Our target is a DUF1549 domain-containing protein from a Planctomycetales bacterium.

Target sequence: MDPQATWRRMIDAYAIRDFSTAAEAASDLETWLRRGGFPPQILPDPWQMDQPWNRTLAQAACRFILSECDAT

Starting antibody Fv, numbered sequentially along each chain: VH: EVQLVESGGGVVQPGGSLRLSCAASGFTLDGGIFSWIRQAPGKGLEWVSGIRWRVGLTYYRDSVKGRFTISRDNSRKTLYLQMNSLRAEDTAVYYCARLPGPRQTDPEDFYWGQGTTVTVSS VL: DIVMTQTPLSLPVTPGEPASISCRSNQDLEGGFGGNTLEWYLQKPGQSPRLLIYKISNRASGVPDRFSGSGAGTDFTLRISRVEAEDVGVYYCMQHNLSSATFGQGTKVDIK

Every structure and binding outcome here comes from a prediction model, and none has been measured.

We begin with L:N36Y, in CDR-L1, which is predicted to be advantageous. (H: and L: mark the antibody's heavy and light chains, and residues without a prefix are the target's.) The asparagine has no lasting contact with the target, whereas the tyrosine lies against R34 and hydrogen-bonds to it. Elsewhere, H:V55 slips away from A23. It is tempting to credit the new bond, but one comparison cannot tell us whether it matters. We keep the swap, and this variant becomes the template, our best design so far.

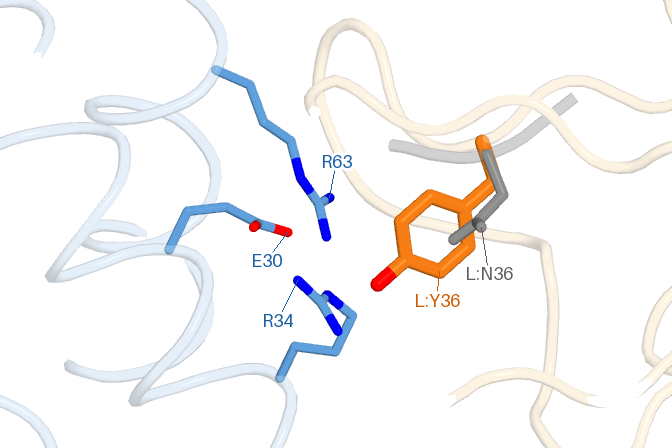
Here is L:N36Y near target residues E30, R34 and R63, with the old side chain in gray, the new one in orange and the target's residues in blue. In every panel, a dashed line is a polar contact in that particular model; only those that persist from model to model count as bonds in the text.

Next comes L:L98F, in CDR-L3, and it is predicted to be tolerated, ranking about level with the template. The leucine rests against R63 and L66, and the phenylalanine does the same, so there seems to be room for a ring but no reward for it. Farther off, H:G32 gains a backbone hydrogen bond with D70 and H:V55 regains A23, while H:R54 stops leaning on T72. The template keeps its leucine.

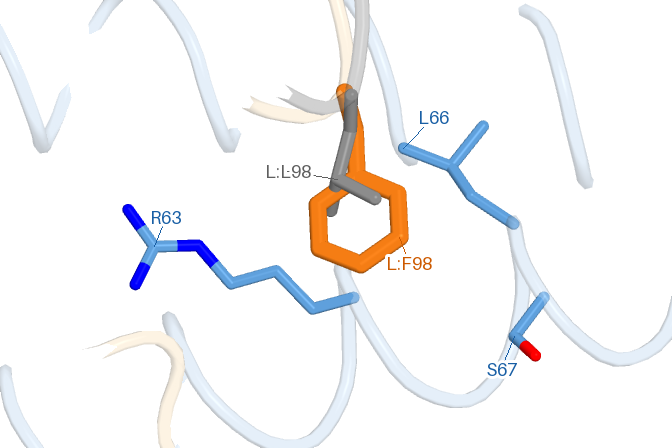
This view shows L:L98F with target residues R63, L66 and S67.

Over in CDR-H2, H:V55D is strongly disfavored by the calculation. The valine sits against F19 and S20, and with aspartate the model cannot place the antibody with confidence, so we have no new contacts to read. A likely reason is that a carboxylate is costly to strip of water, and the ring of F19 offers little in return. The valine stays.

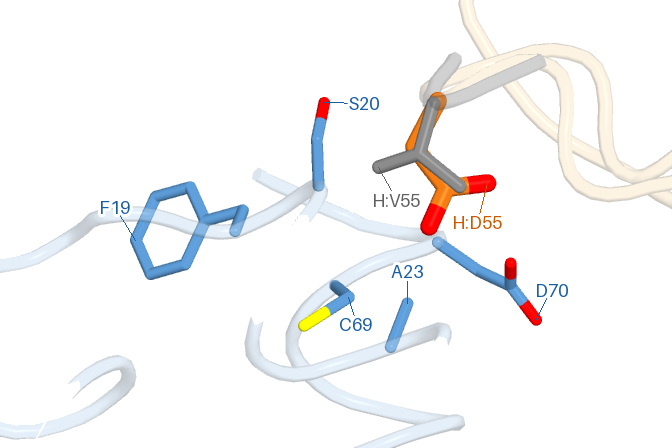
H:V55D is laid onto the template's pose, among target residues F19, S20, A23, C69 and D70.

Now take H:I33A, in CDR-H1, which ranks lower. The isoleucine only grazes D70, and the alanine loses even that. The larger changes are elsewhere: H:R103 loses its salt bridge with E68, and L:L98 leaves R63 and L66, although L:N97 gains a hydrogen bond to E30 and H:V55 touches A23. We might infer that bulk here supports the surrounding loops, and we leave the template alone.

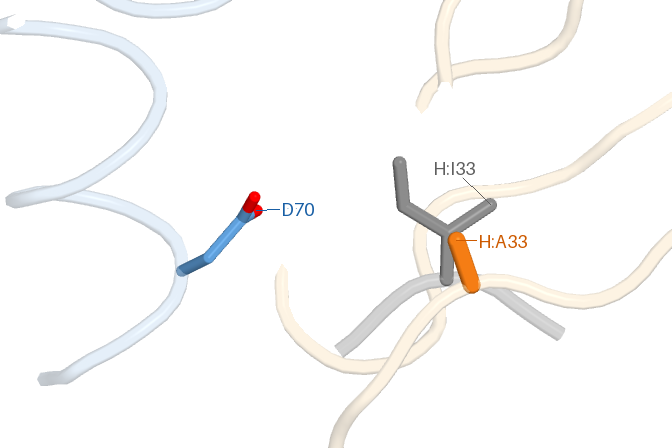
We see H:I33A beside target residue D70.

With H:V55I, the antibody is predicted to bind more weakly. The swap adds just one carbon, yet the side chain gives up F19 and S20 and settles against C69. Taken with the aspartate, this suggests that the site cares about shape as well as hydrophobic character. Again we keep valine.

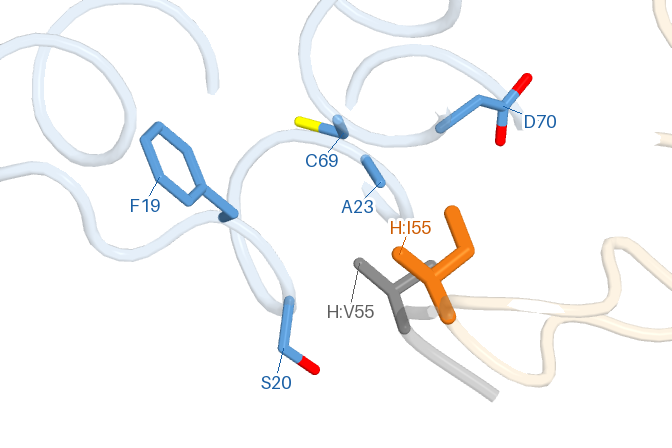
H:V55I appears with target residues F19, S20, A23, C69 and D70.

Staying in CDR-H2, we try H:R52H, and it is predicted to be severely damaging. The arginine lies along L66 and forms a salt bridge with D70, while the histidine variant yields no trustworthy complex. Histidine is shorter and mostly uncharged at neutral pH, so it probably cannot do either job. The swap is dropped.

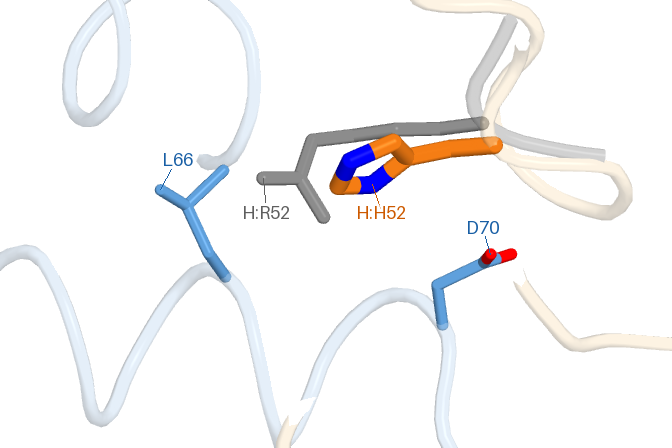
This is H:R52H, drawn with target residues L66 and D70.

H:L57I, in the same loop, is disfavored by the calculation. The leucine covers A23 and E24, and the isoleucine keeps those and reaches S27 as well. However, H:V55 trades S20 for A23, and H:R103 loses its hydrogen bond to S67. Branching closer to the backbone may shift how the antibody sits on this helix. Touching more of the target locally need not improve the whole, and leucine remains.

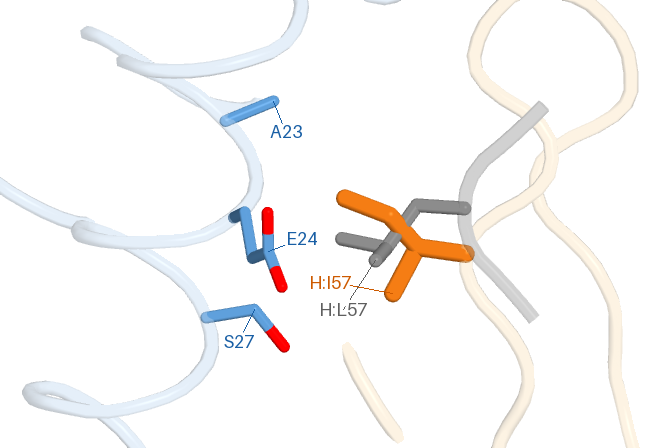
H:L57I is shown by target residues A23, E24 and S27.

What about H:R52N? It ranks far lower than the template. In place of the arginine's contacts with L66 and D70, we again get no reliable placement of the antibody. Asparagine can form hydrogen bonds, but it is short and neutral. Both replacements point to a need for arginine's reach and positive charge, though they cannot separate the two, and we retain it.

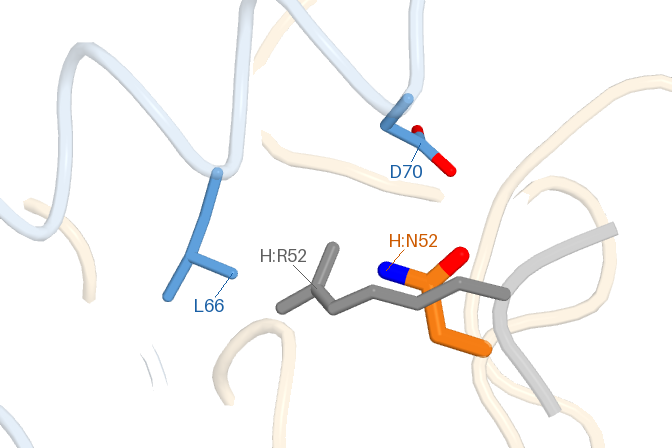
Here we have H:R52N with target residues L66 and D70.

Back in CDR-L3, L:L98A leaves the ranking essentially unchanged. The alanine gives up R63 and L66 and touches E30 instead. Meanwhile H:R52 nestles against D70, H:V55 against A23 and L:N97 against R34. Either these gains compensate, or the leucine contributes less than its contacts suggest. With no clear improvement, the template stands.

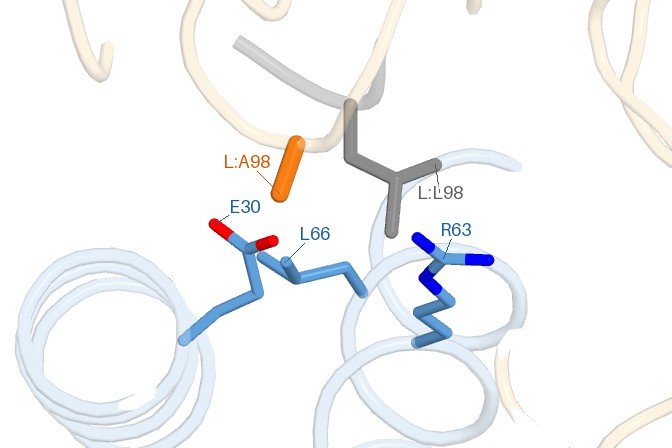
L:L98A is pictured with target residues E30, R63 and L66.

The CDR-H2 swap H:R54Y is predicted to weaken binding. The arginine lies against A71 and T72, at the very end of the target chain, and hydrogen-bonds to their backbone. Tyrosine keeps only the packing against T72. A flexible side chain with several hydrogen-bond donors plausibly suits that exposed backbone better than a rigid ring does, so arginine stays.

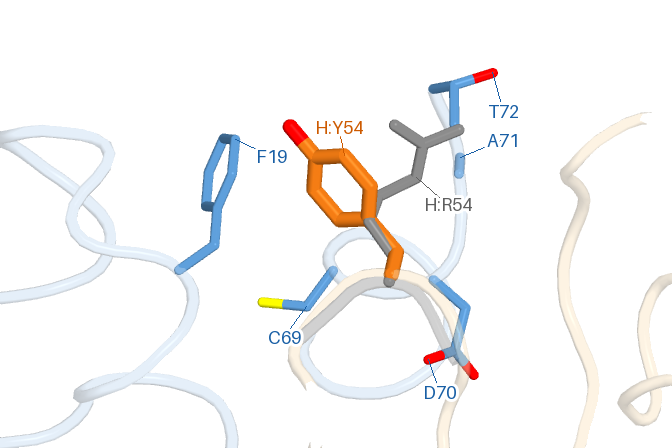
This close-up shows H:R54Y with target residues F19, C69, D70, A71 and T72.

We return to CDR-L1 for L:Y36A, which is predicted to be tolerated, with about the same ranking. Both the hydrogen bond and the packing with R34 disappear, and H:V55 picks up A23. If alanine does about as well as tyrosine, the R34 contact is a poor explanation for our earlier gain. Perhaps removing the asparagine is what helps, but the contacts do not settle it. Tyrosine stays in the template.

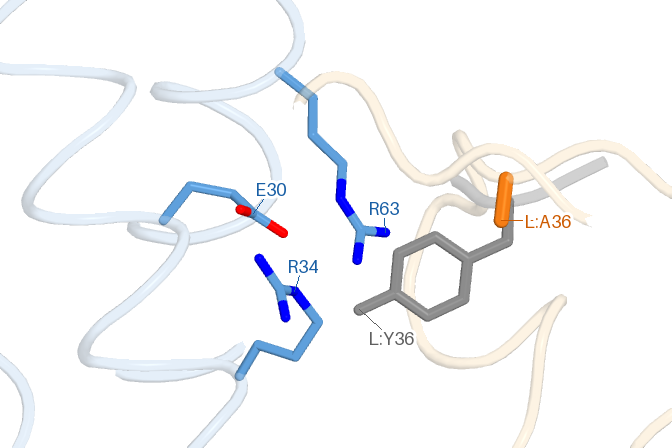
We see L:Y36A near target residues E30, R34 and R63.

For L:L98V, the calculation shows no real preference. The valine keeps the leucine's contacts with R63 and L66 and adds E30. Alanine, valine, leucine and phenylalanine all rank about alike here, so the position appears forgiving of size, at least among nonpolar side chains. We carry on with leucine.

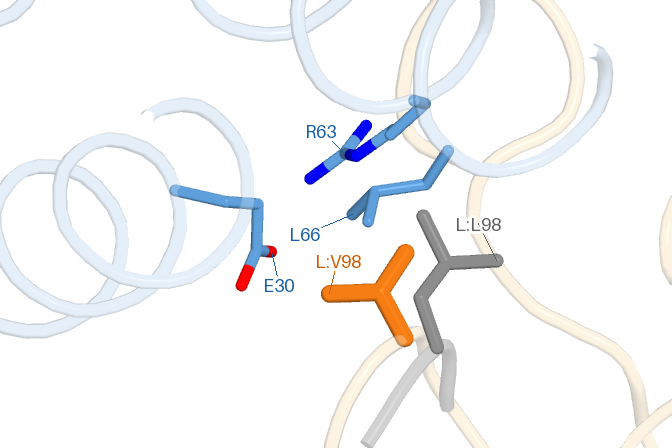
L:L98V is drawn with target residues E30, R63 and L66.

The next variant pairs H:I33Y in CDR-H1 with L:I56V in CDR-L2, and it is predicted to bind more tightly. The tyrosine only brushes D70, as the isoleucine does, and neither residue at L:56 has a persistent target contact. What changes is nearby: H:G32 forms a backbone-to-backbone hydrogen bond with D70, and H:R54 comes to rest against F19. An indirect effect of bulk at H:33 would fit the alanine result, but the swaps arrive together and we cannot credit either alone. Both go into the template.

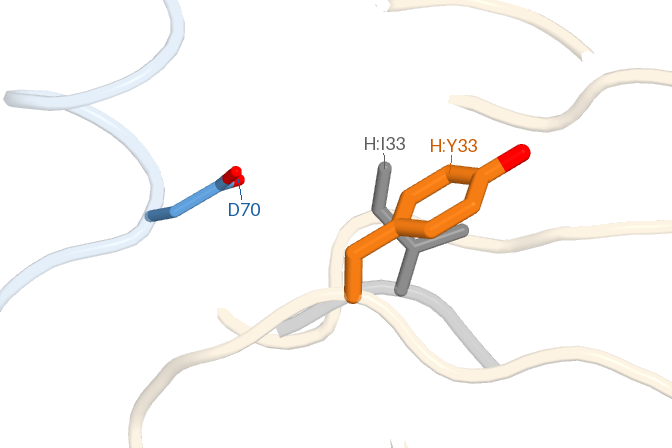
Here is H:I33Y beside target residue D70.

Then we have L:E30D, in CDR-L1, and the calculation favors it. The glutamate makes no sustained contact with the target, and the aspartate just skims Q59. The charge is the same and the side chain is one carbon shorter. It may alter the loop's preferred shape, but so faint a contact does not explain the gain. This variant becomes the template.

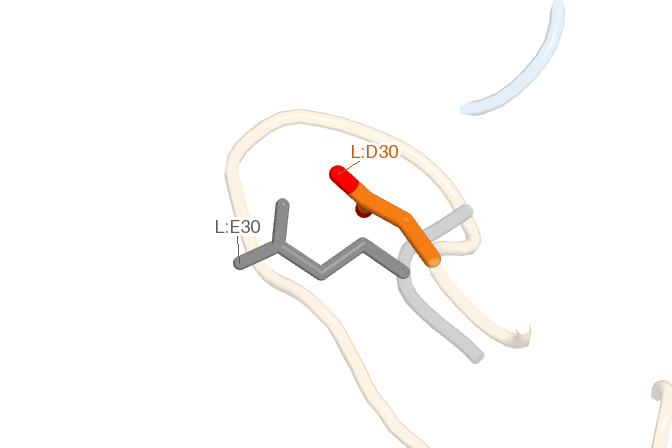
L:E30D is shown alone, with no target residue close enough to be drawn.

In CDR-L3, L:N97R is predicted to be highly damaging. The neutral asparagine lies against R34, and the arginine puts a positive charge close to that same positively charged residue. Repulsion is the natural inference, possibly made worse by the extra bulk. We keep asparagine.

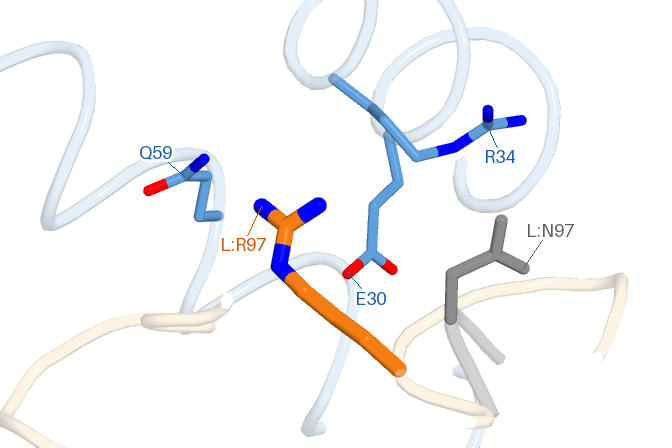
This view has L:N97R among target residues E30, R34 and Q59.

Two positions along, L:S99T ranks lower. In this template the serine only lightly touches S27, E30 and T31, while threonine presses against S27 and hydrogen-bonds to E30 and R34. That looks attractive locally, but the backbone of L:G35 loses its hydrogen bond to R63. The added methyl group may nudge the light chain out of its preferred seat, and serine stays.

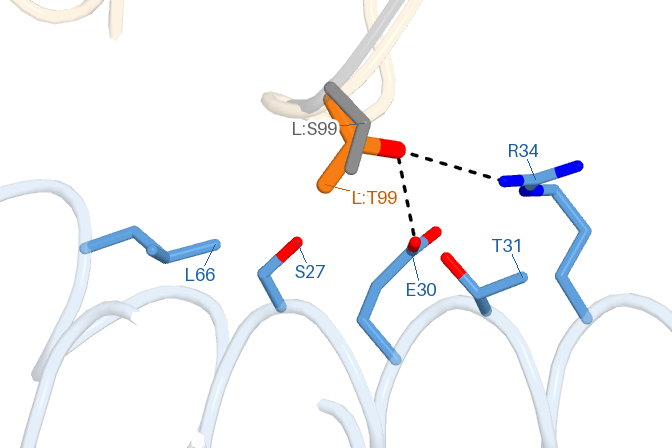
L:S99T appears with target residues S27, E30, T31, R34 and L66.

Our best design therefore carries L:N36Y, H:I33Y, L:I56V and L:E30D. It ranks far higher than the starting antibody, and its predicted interface is moderately confident.

Final design: VH: EVQLVESGGGVVQPGGSLRLSCAASGFTLDGGYFSWIRQAPGKGLEWVSGIRWRVGLTYYRDSVKGRFTISRDNSRKTLYLQMNSLRAEDTAVYYCARLPGPRQTDPEDFYWGQGTTVTVSS VL: DIVMTQTPLSLPVTPGEPASISCRSNQDLDGGFGGYTLEWYLQKPGQSPRLLIYKVSNRASGVPDRFSGSGAGTDFTLRISRVEAEDVGVYYCMQHNLSSATFGQGTKVDIK

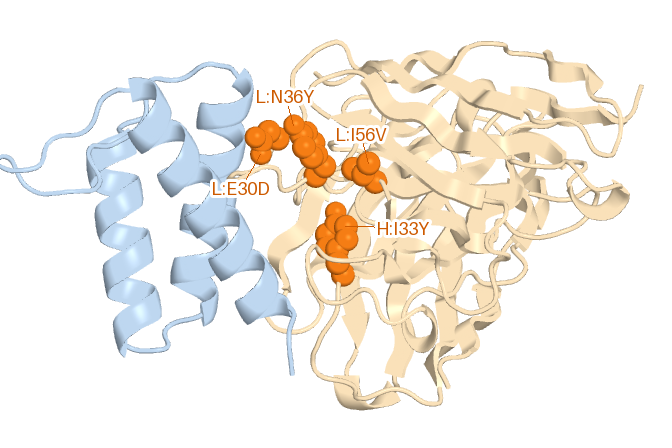
This is the whole final complex, with the target in pale blue, the antibody in pale orange and the side chains that differ from the start as orange spheres.

So what does this mostly helical surface want from a binder? The predictions favor keeping CDR-H2 intact. They call for a long, positive arginine at H:52 to span L66 and pair with D70, and an arginine at H:54 for the backbone of the target's tail. They prefer a compact valine at H:55 against F19 and S20, and a leucine at H:57 over A23 and E24.

Around that core, the final model has H:D30 against T72, H:G32 bonded to the D70 backbone, H:Y59 bonded to S27, H:P102 against R63 and S67, and H:R103 paired with E68. On the light chain, L:F33 rests among W53, T56, L57 and A60, L:G35 and L:T37 hydrogen-bond to R63, and L:D1 pairs with R35. None of these antibody positions is swapped here, so their individual worth is unknown.

The predictions also favor a neutral asparagine at L:97 beside R34, a small serine at L:99, aspartate over glutamate at L:30, and tyrosine at H:33 together with valine at L:56. They allow tyrosine or alanine at L:36 and a range of nonpolar sizes at L:98. They argue against a short, neutral residue at H:52, a negative charge by F19, a positive charge by R34, and alanine at H:33. Even the mild-looking swaps at H:55, H:57 and L:99 are disfavored, so judge each new contact by what happens to the rest of the interface.